# A nanobody against a Sphingobacteriaceae plasmid stabilization protein

A phenylalanine on a strand, beside helices studded with lysines, marks the binding site on this plasmid stabilization protein from Sphingobacteriaceae. Nothing here is measured in a laboratory: both the structures and the outcomes are computed.

Target: MDYGLYFLDEVKSDIREAKDLYKTQKPGLEKRFAQEIKKSILKLQNHPKSYEIRYKNIRSVFTEVFPYAIHFFIDDKLKQVVIIAILHQSRNQNINQDR

Starting nanobody: QVQLQESGGGLVMTGGSLRLSCAVSGRAFDLYTIAWFRQAPGKEREFVSGMNLFDDTTYSADSVKDRFTISRDKTKNTVYLQMNSLKPEDTAVYYCAASDDFLLDNFSDEDDYDYWGQGTQVTVSS

Predicted complex (target, then binder):
């Protein structure tokens, strides 16, 4: 049984910020970023409990090609993976204070 | 992989309305850009209206923007095209298309769409 997905509004800003950064670096790179993020989300949706809890109930998975981490928790009552942040690895430490 | 199935086409008089549906099967409905394209006999396929399912932004071709509205129902994994004030010029096969690029900025380039439905006929008579 697949878990549903829910994205906090801040995640939409996270992804937009990263997309703009990569598009500025090289046109087309932002499309690769989107593809890799989607691949990582689909993978974690299959077996979300296989990822280690890093802080309180928050789990993290790092993307393979881009230096980003997806931070989430599992809502077992609603059967949802709740994505709370998608951030460059250098910014991961702020997640506990802001989200 | 996603599969798309259109429905709701048919015969309608000028000035009438139809609502097309695009059922989206597969996972992560919110991580697609969905668009409607149409093709009249003897003409090239053209963009009609599109929607980014991640942030709900929409864009419609100028020829239809005052008459057609794209929307979605997350509980049914379905995208709709509400077509009002129909004209004979709207007669076409309407296709639903999806892009894996859920951050797509330009909705109108058919080459950005990876998956296509089989189409549904809309015929507008005088």
């Amino acid at each position: 049984m697949d878990y549903g997905l829910y994205f906090l509004d801040e995640v939409k800003s996270d992804i937009r910020e990263a997309k703009d950064l990569y598009k500025t670096q090289k046109p087309g790179l932002e499309k690769r970023f989107a593809q890799e993020i989607k691949k990582s989300i689909l993978k974690l949706q299959n077996h979300p409990k296989s990822y280690e809890i890093r802080y309180k109930n928050i789990r993290s998975v790092f993307t393979e090609v881009f230096p980003y981490a997806i931070h989430f928790f599992i809502d077992d009552k609603l059967k949802q993976v709740v994505i709370i942040a998608i951030l460059h690895q250098s910014r991961n430490q702020n997640i506990n204070q802001d989200r | 992989q996603v599969q798309l199935q259109e429905s709701g086409g048919g015969l309608v008089m000028t000035g009438g309305s139809l609502r097309l549906s695009c059922a989206v099967s597969g996972r992560a409905f919110d991580l697609y850009t969905i668009a409607w394209f149409r093709q009249a006999p003897g003409k090239e396929r053209e963009f009609v209206s599109g929607m980014n399912l991640f942030d709900d932004t929409t864009y419609s071709a100028d020829s239809v923007k005052d008459r057609f509205t794209i929307s979605r129902d997350k509980t049914k994994n379905t995208v709709y095209l509400q077509m009002n004030s129909l004209k004979p010029e709207d007669t076409a096969v309407y296709y639903c298309a999806a892009s894996d690029d859920f951050l797509l900025d330009n909705f109108s380039d058919e080459d950005d769409y990876d998956y296509w439905g089989q189409g549904t006929q809309v015929t507008v008579s005088s």

Numbering is sequential along each chain, with no antibody scheme. Every replacement is in the nanobody, whose binding loops are CDR1, CDR2 and CDR3. Each mutant is compared with the parent, the best design so far.

## The loops across the helical face

Problem. A CDR3 mutant has tryptophan in place of Phe102, which packs on target Ile15 and Ala34, and aspartate in place of Asn106, which has no steady contact. What happens?

Solution. Predicted binding is improved, and this becomes the parent. Trp102 keeps the old contacts, reaches target Ile37 and Lys38, and hydrogen-bonds to the Ala34 backbone, while Asp106 stays clear. The larger ring probably helps, though neither replacement is tried alone.

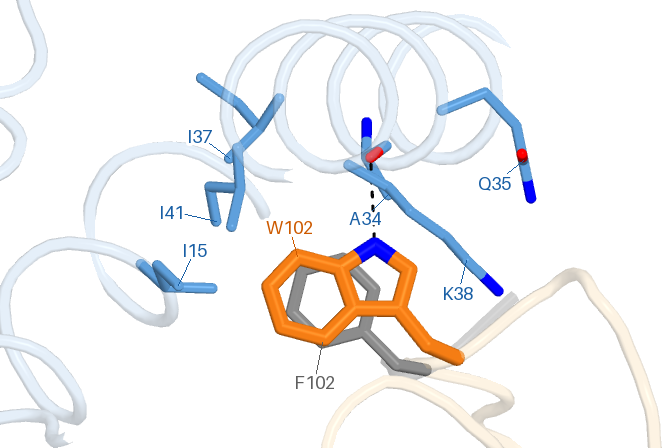
Tryptophan in place of Phe102 near target Ile15, Ala34, Ile37 and Lys38, with the old side chain gray, the new one orange and target residues blue. Here and below, any dashes link polar atoms that lie close in one sampled model; the text goes by what most predictions agree on, which may be fewer bonds.

Problem. CDR1's Arg27 contacts target Asp2, Gln45 and Asn46, and CDR2's Phe54 lies against target Phe7, Val11, Lys12 and Ile15. What follows from histidine in place of Arg27 with isoleucine in place of Phe54?

Solution. Predicted binding is greatly reduced. His27 only grazes target Asp2, and Ile54 holds just Phe7. Either loss could be responsible.

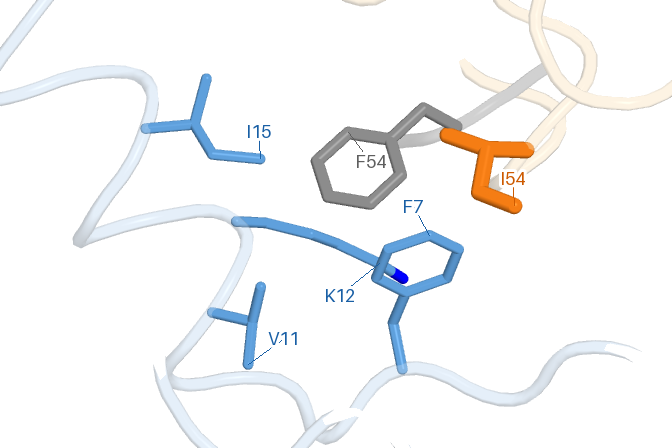
Isoleucine in place of Phe54, with target Phe7, Val11, Lys12 and Ile15.

Problem. Asp101 in CDR3 brushes target Lys31 and Gln35. How does threonine fare in its place?

Solution. It reduces predicted binding, although Thr101 packs on target Lys31 and hydrogen-bonds to Gln35. Losing a negative charge near lysines may matter, as may CDR1's lost packing on target Leu5, Leu42 and Gln45.

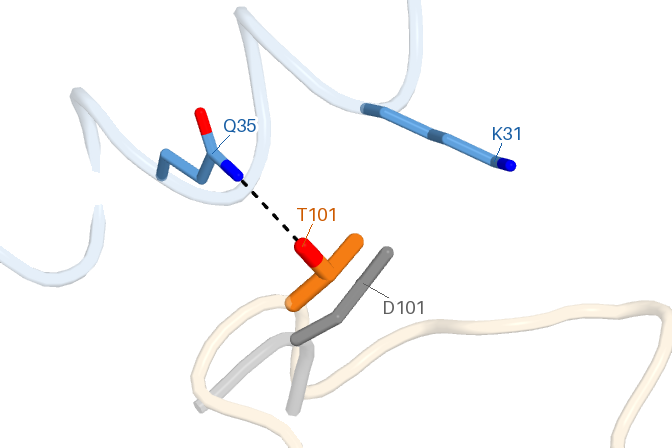
Threonine in place of Asp101, with target Lys31 and Gln35.

Problem. CDR3's Asp105 forms salt bridges with target Lys19 and Lys23 but sits near the like-charged Glu30. What does asparagine do in its place?

Solution. Predicted binding is essentially unchanged, and the parent stays. Asn105 hardly meets the lysines, so lost attraction perhaps balances relieved repulsion.

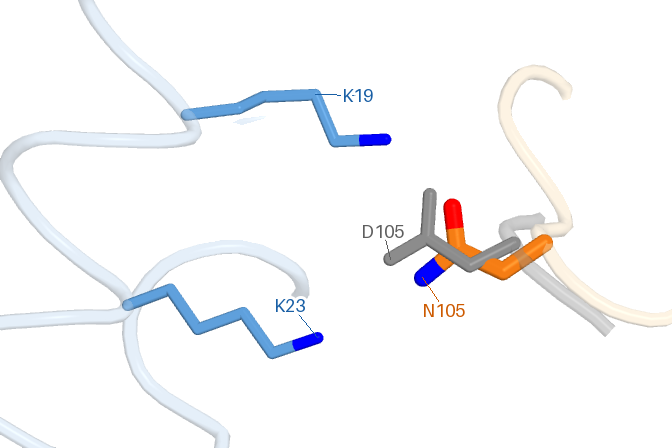
Asparagine in place of Asp105, with target Lys19 and Lys23.

Problem. Ala28 in CDR1 lightly touches target Leu5, Leu42 and Gln45. What comes of asparagine in its place?

Solution. This mutant improves predicted binding and takes over as parent. Asn28 hydrogen-bonds to target Gln45, which a methyl side chain cannot do. That plausibly outweighs Arg27 letting go of target Gln45 and Asn46.

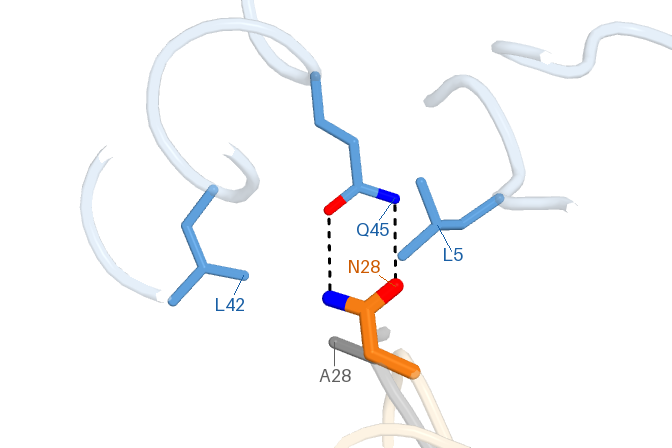
Asparagine in place of Ala28, with target Leu5, Leu42 and Gln45.

## Around target Phe7, Ile15 and Lys38

Problem. Phe54 rests on target Phe7, Val11, Lys12 and Ile15. What is the effect of threonine in its place?

Solution. Predicted binding is sharply reduced. Thr54 merely skims target Lys12, suggesting that a small polar group cannot cover this largely nonpolar patch.

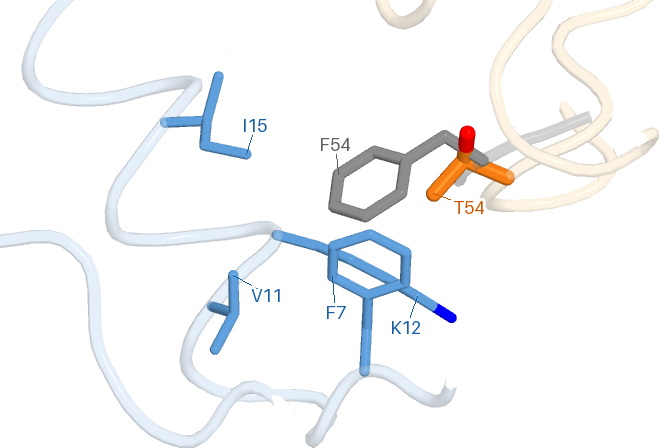
Threonine in place of Phe54, with target Phe7, Val11, Lys12 and Ile15.

Problem. CDR3's Leu103 packs on target Lys19 and Ala34, with a backbone hydrogen bond to Lys19. How does glycine perform in its place?

Solution. The reduction in predicted binding is large. Gly103 only brushes target Lys31 and Ala34, and Trp102 leaves Ile15. Leucine seems to seat this part of the loop.

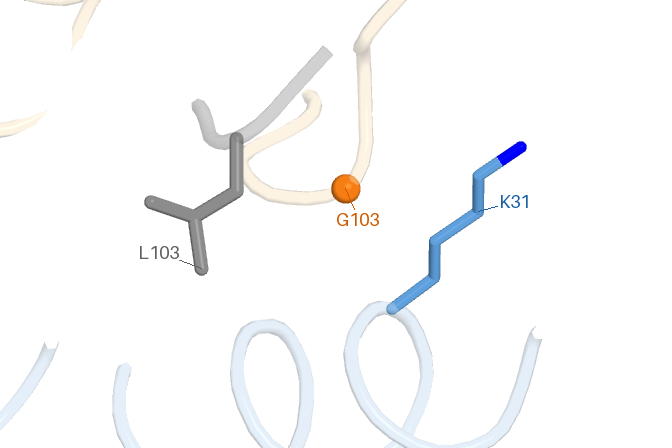
Glycine in place of Leu103 near target Lys31, with the old binder laid onto the new pose.

Problem. CDR1's Leu31 nestles against target Leu5, Phe7 and Lys38, and its backbone hydrogen-bonds to Lys38. What does aspartate in its place bring?

Solution. Predicted binding is heavily reduced, and the complex can no longer be placed with confidence. Burying a charge against nonpolar residues is probably too costly, even beside a lysine.

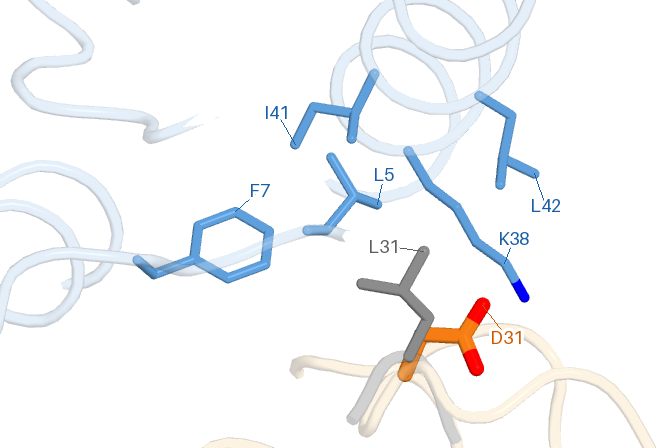
Aspartate in place of Leu31, with target Leu5, Phe7, Lys38, Ile41 and Leu42.

Problem. Tyr32 in CDR1 makes glancing contact with target Lys38. What happens with isoleucine in its place?

Solution. Predicted binding is much reduced. Ile32 makes no lasting contact, while Leu31 loses target Lys38 and Asn28 loses target Gln45. The tyrosine may support the loop's shape.

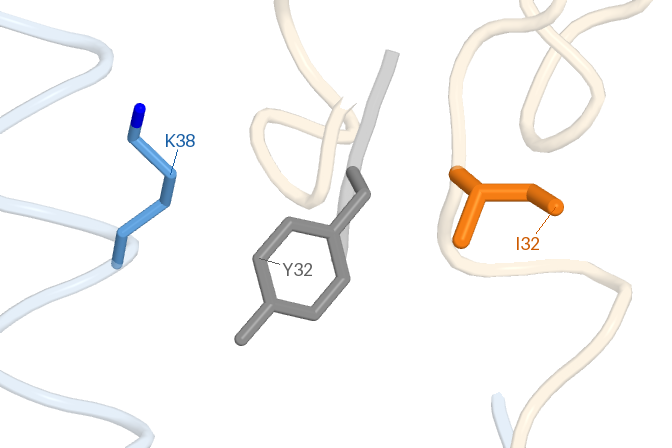
Isoleucine in place of Tyr32, with target Lys38.

Problem. Asp55 in CDR2 leans on target Lys12. What results from leucine in its place?

Solution. A large reduction in predicted binding follows. Leu55 gains a backbone hydrogen bond to target Arg16 but leaves Lys12, and Trp102 slips off target Ile15. Leucine's bulk may fit poorly here.

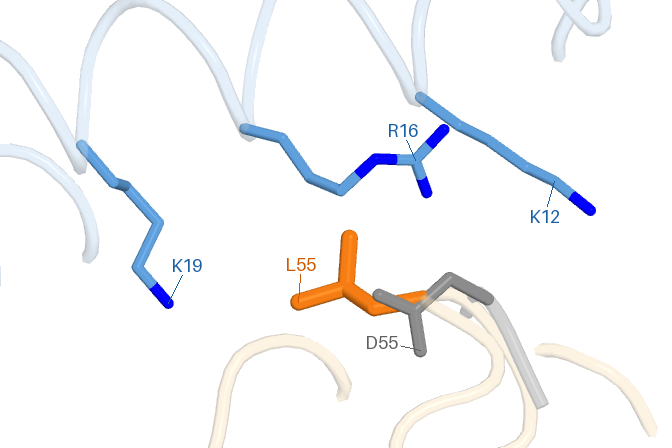
Leucine in place of Asp55, with target Lys12, Arg16 and Lys19.

Problem. Leu31 touches target Leu5, Phe7 and Lys38. How does its isomer, isoleucine, do in its place?

Solution. Predicted binding is reduced. Ile31 retains target Phe7 and Lys38 but trades Leu5 for Leu42. The patch appears sensitive to shape as well as polarity.

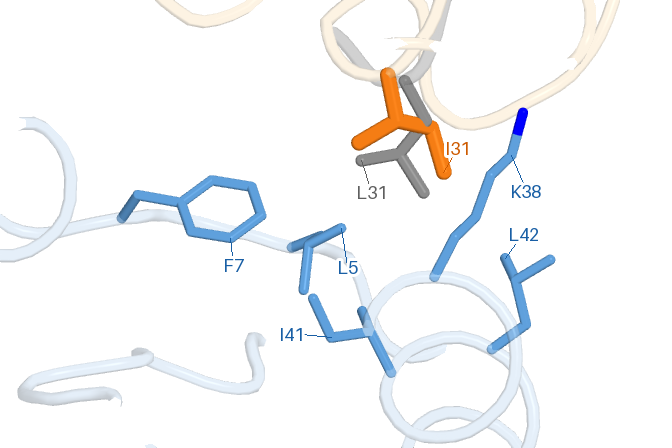
Isoleucine in place of Leu31, with target Leu5, Phe7, Lys38, Ile41 and Leu42.

Problem. What about serine in place of Phe54, the ring against target Phe7, Val11, Lys12 and Ile15?

Solution. Serine reduces predicted binding and keeps only target Phe7, again pointing to lost coverage. The drop is milder than with threonine, perhaps because the binder's Asp56 gains a salt bridge to target Lys12.

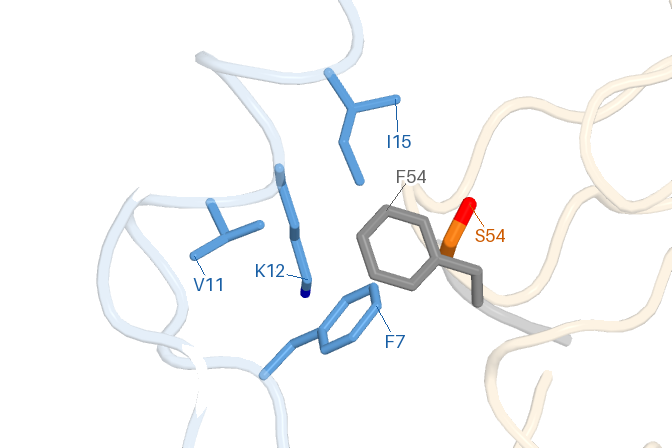
Serine in place of Phe54, with target Phe7, Val11, Lys12 and Ile15.

Problem. Tyr32 just reaches target Lys38. What does asparagine in its place do?

Solution. Predicted binding is reduced, though less than with isoleucine. Asn32 has no steady contact, and the contacts explain little; the missing ring may matter within the nanobody.

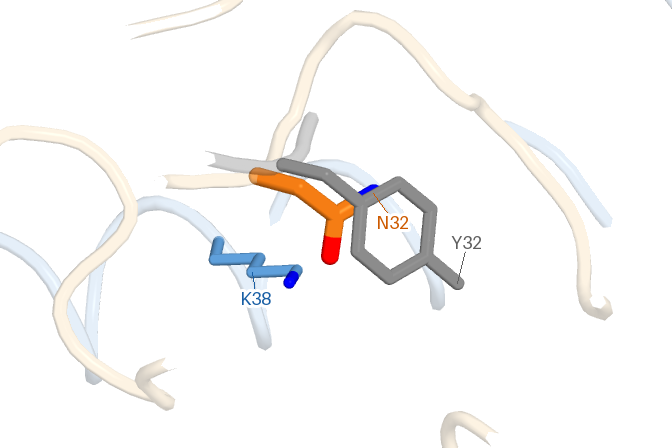
Asparagine in place of Tyr32, with target Lys38.

## From target Asp2 to Lys38

Problem. Arg27 packs on target Asp2 and forms a salt bridge with it. How does lysine compare in its place?

Solution. Predicted binding is about unchanged, so arginine stays. Lys27 preserves the salt bridge, suggesting that either long, positive side chain serves.

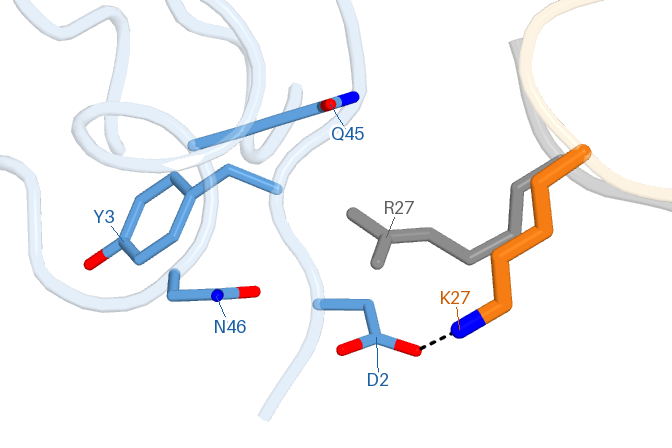
Lysine in place of Arg27, with target Asp2, Tyr3, Gln45 and Asn46.

Problem. Phe54 covers target Phe7, Val11, Lys12 and Ile15, while Leu103 meets target Lys19 and Ala34. What of leucine in place of Phe54 with glycine in place of Leu103?

Solution. Predicted binding is severely reduced. Leu54 keeps target Phe7 and Ile15, but Gly103 hardly touches the target, and Trp102 loses its hydrogen bond. The glycine alone causes a large drop, so leucine's share is unknown.

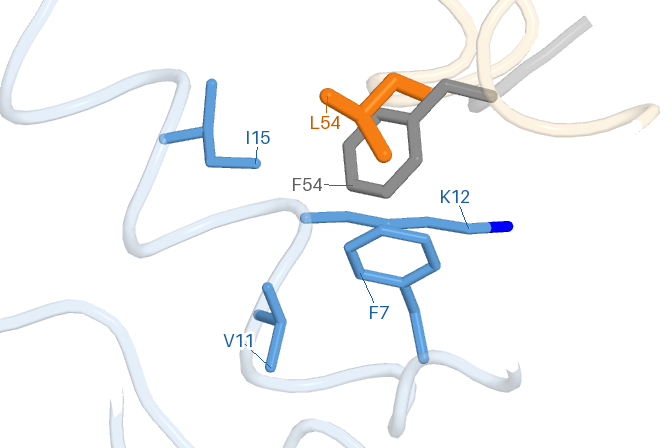
Leucine in place of Phe54, with target Phe7, Val11, Lys12 and Ile15.

Problem. Asp55 rests against target Lys12. What is the effect of proline in its place?

Solution. Predicted binding is improved, making this the parent. Pro55 packs on target Lys12, Ile15 and Arg16, with a backbone hydrogen bond to Arg16. Leucine makes that bond too, so the gain more likely comes from the compact ring's fit or a stiffer loop.

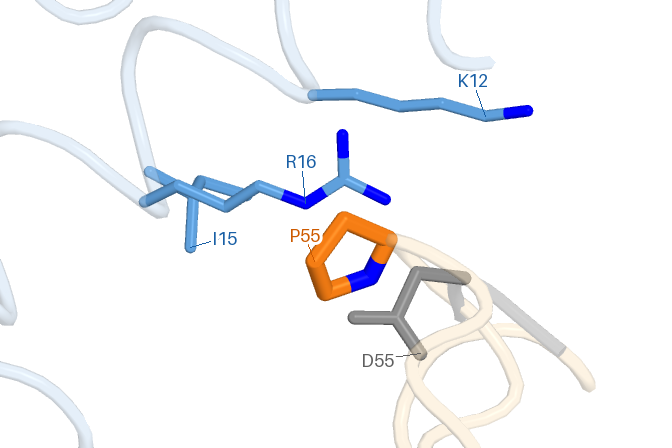
Proline in place of Asp55, with target Lys12, Ile15 and Arg16.

Problem. Asp105 pairs with target Lys19 and Lys23, close to Glu30. What happens with glycine in its place?

Solution. The mutant leaves predicted binding practically unchanged and is not kept. Gly105 has no steady contact, so, as with asparagine, these salt bridges appear to add little overall.

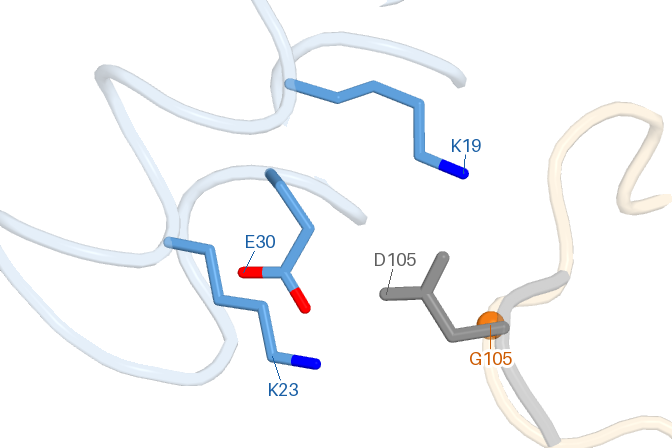
Glycine in place of Asp105, with target Lys19, Lys23 and Glu30.

Problem. Leu103 now packs on target Ile15, Lys19 and Ala34. How does phenylalanine fare in its place?

Solution. Predicted binding is reduced, although Phe103 keeps those contacts and adds target Phe33. The contacts do not account for this; the ring may be too bulky.

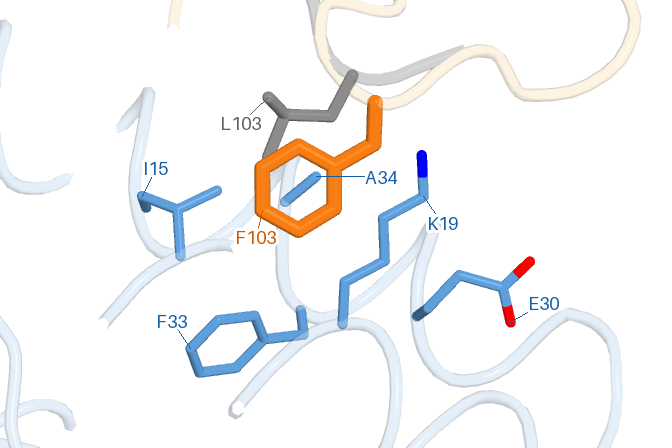
Phenylalanine in place of Leu103, with target Ile15, Lys19, Glu30, Phe33 and Ala34.

Problem. Tyr32 still grazes target Lys38. What follows from phenylalanine in its place?

Solution. Predicted binding is virtually unchanged, and tyrosine stays. Phe32 makes no steady contact. Set beside isoleucine and asparagine, this suggests that the ring matters and the hydroxyl does not.

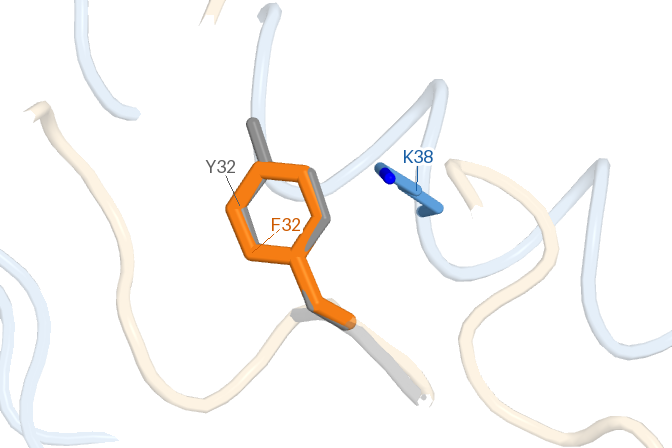
Phenylalanine in place of Tyr32, with target Lys38.

## The whole interface

The best design carries Asn28, Pro55, Trp102 and Asp106. Its predicted binding is greatly improved over the start, and its interface is modelled with confidence.

Final nanobody: QVQLQESGGGLVMTGGSLRLSCAVSGRNFDLYTIAWFRQAPGKEREFVSGMNLFPDTTYSADSVKDRFTISRDKTKNTVYLQMNSLKPEDTAVYYCAASDDWLLDDFSDEDDYDYWGQGTQVTVSS

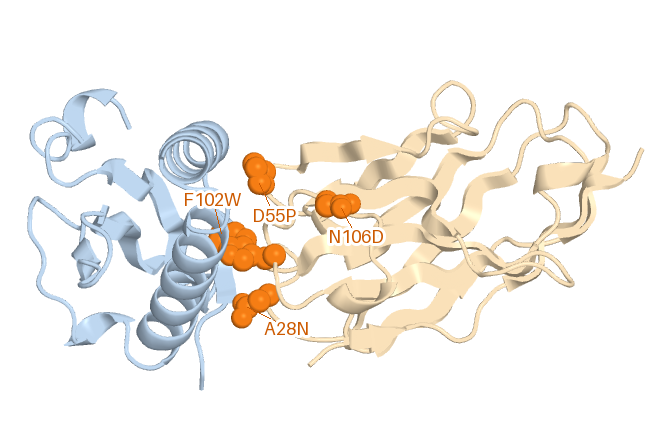
The final complex, with the target pale blue, the binder pale orange and side chains that differ from the start as orange spheres.

The predictions favor well-fitted nonpolar side chains over target Phe7, Ile15 and their neighbors: leucine at binder positions 31 and 103, phenylalanine at 54 and compact proline at 55. Tryptophan probably suits 102, though it arrives together with Asp106.

Around that core, they favor asparagine at binder position 28 for target Gln45, an aromatic ring at 32 and aspartate over threonine at 101. Arginine and lysine serve equally at 27, while 105 tolerates losing its charge. They disfavor aspartate or isoleucine at 31, small polar residues at 54, leucine at 55, and glycine or phenylalanine at 103. On this lysine-rich target, shape appears to count for more than the salt bridges to Lys19 and Lys23, and an added contact is no guarantee of better predicted binding.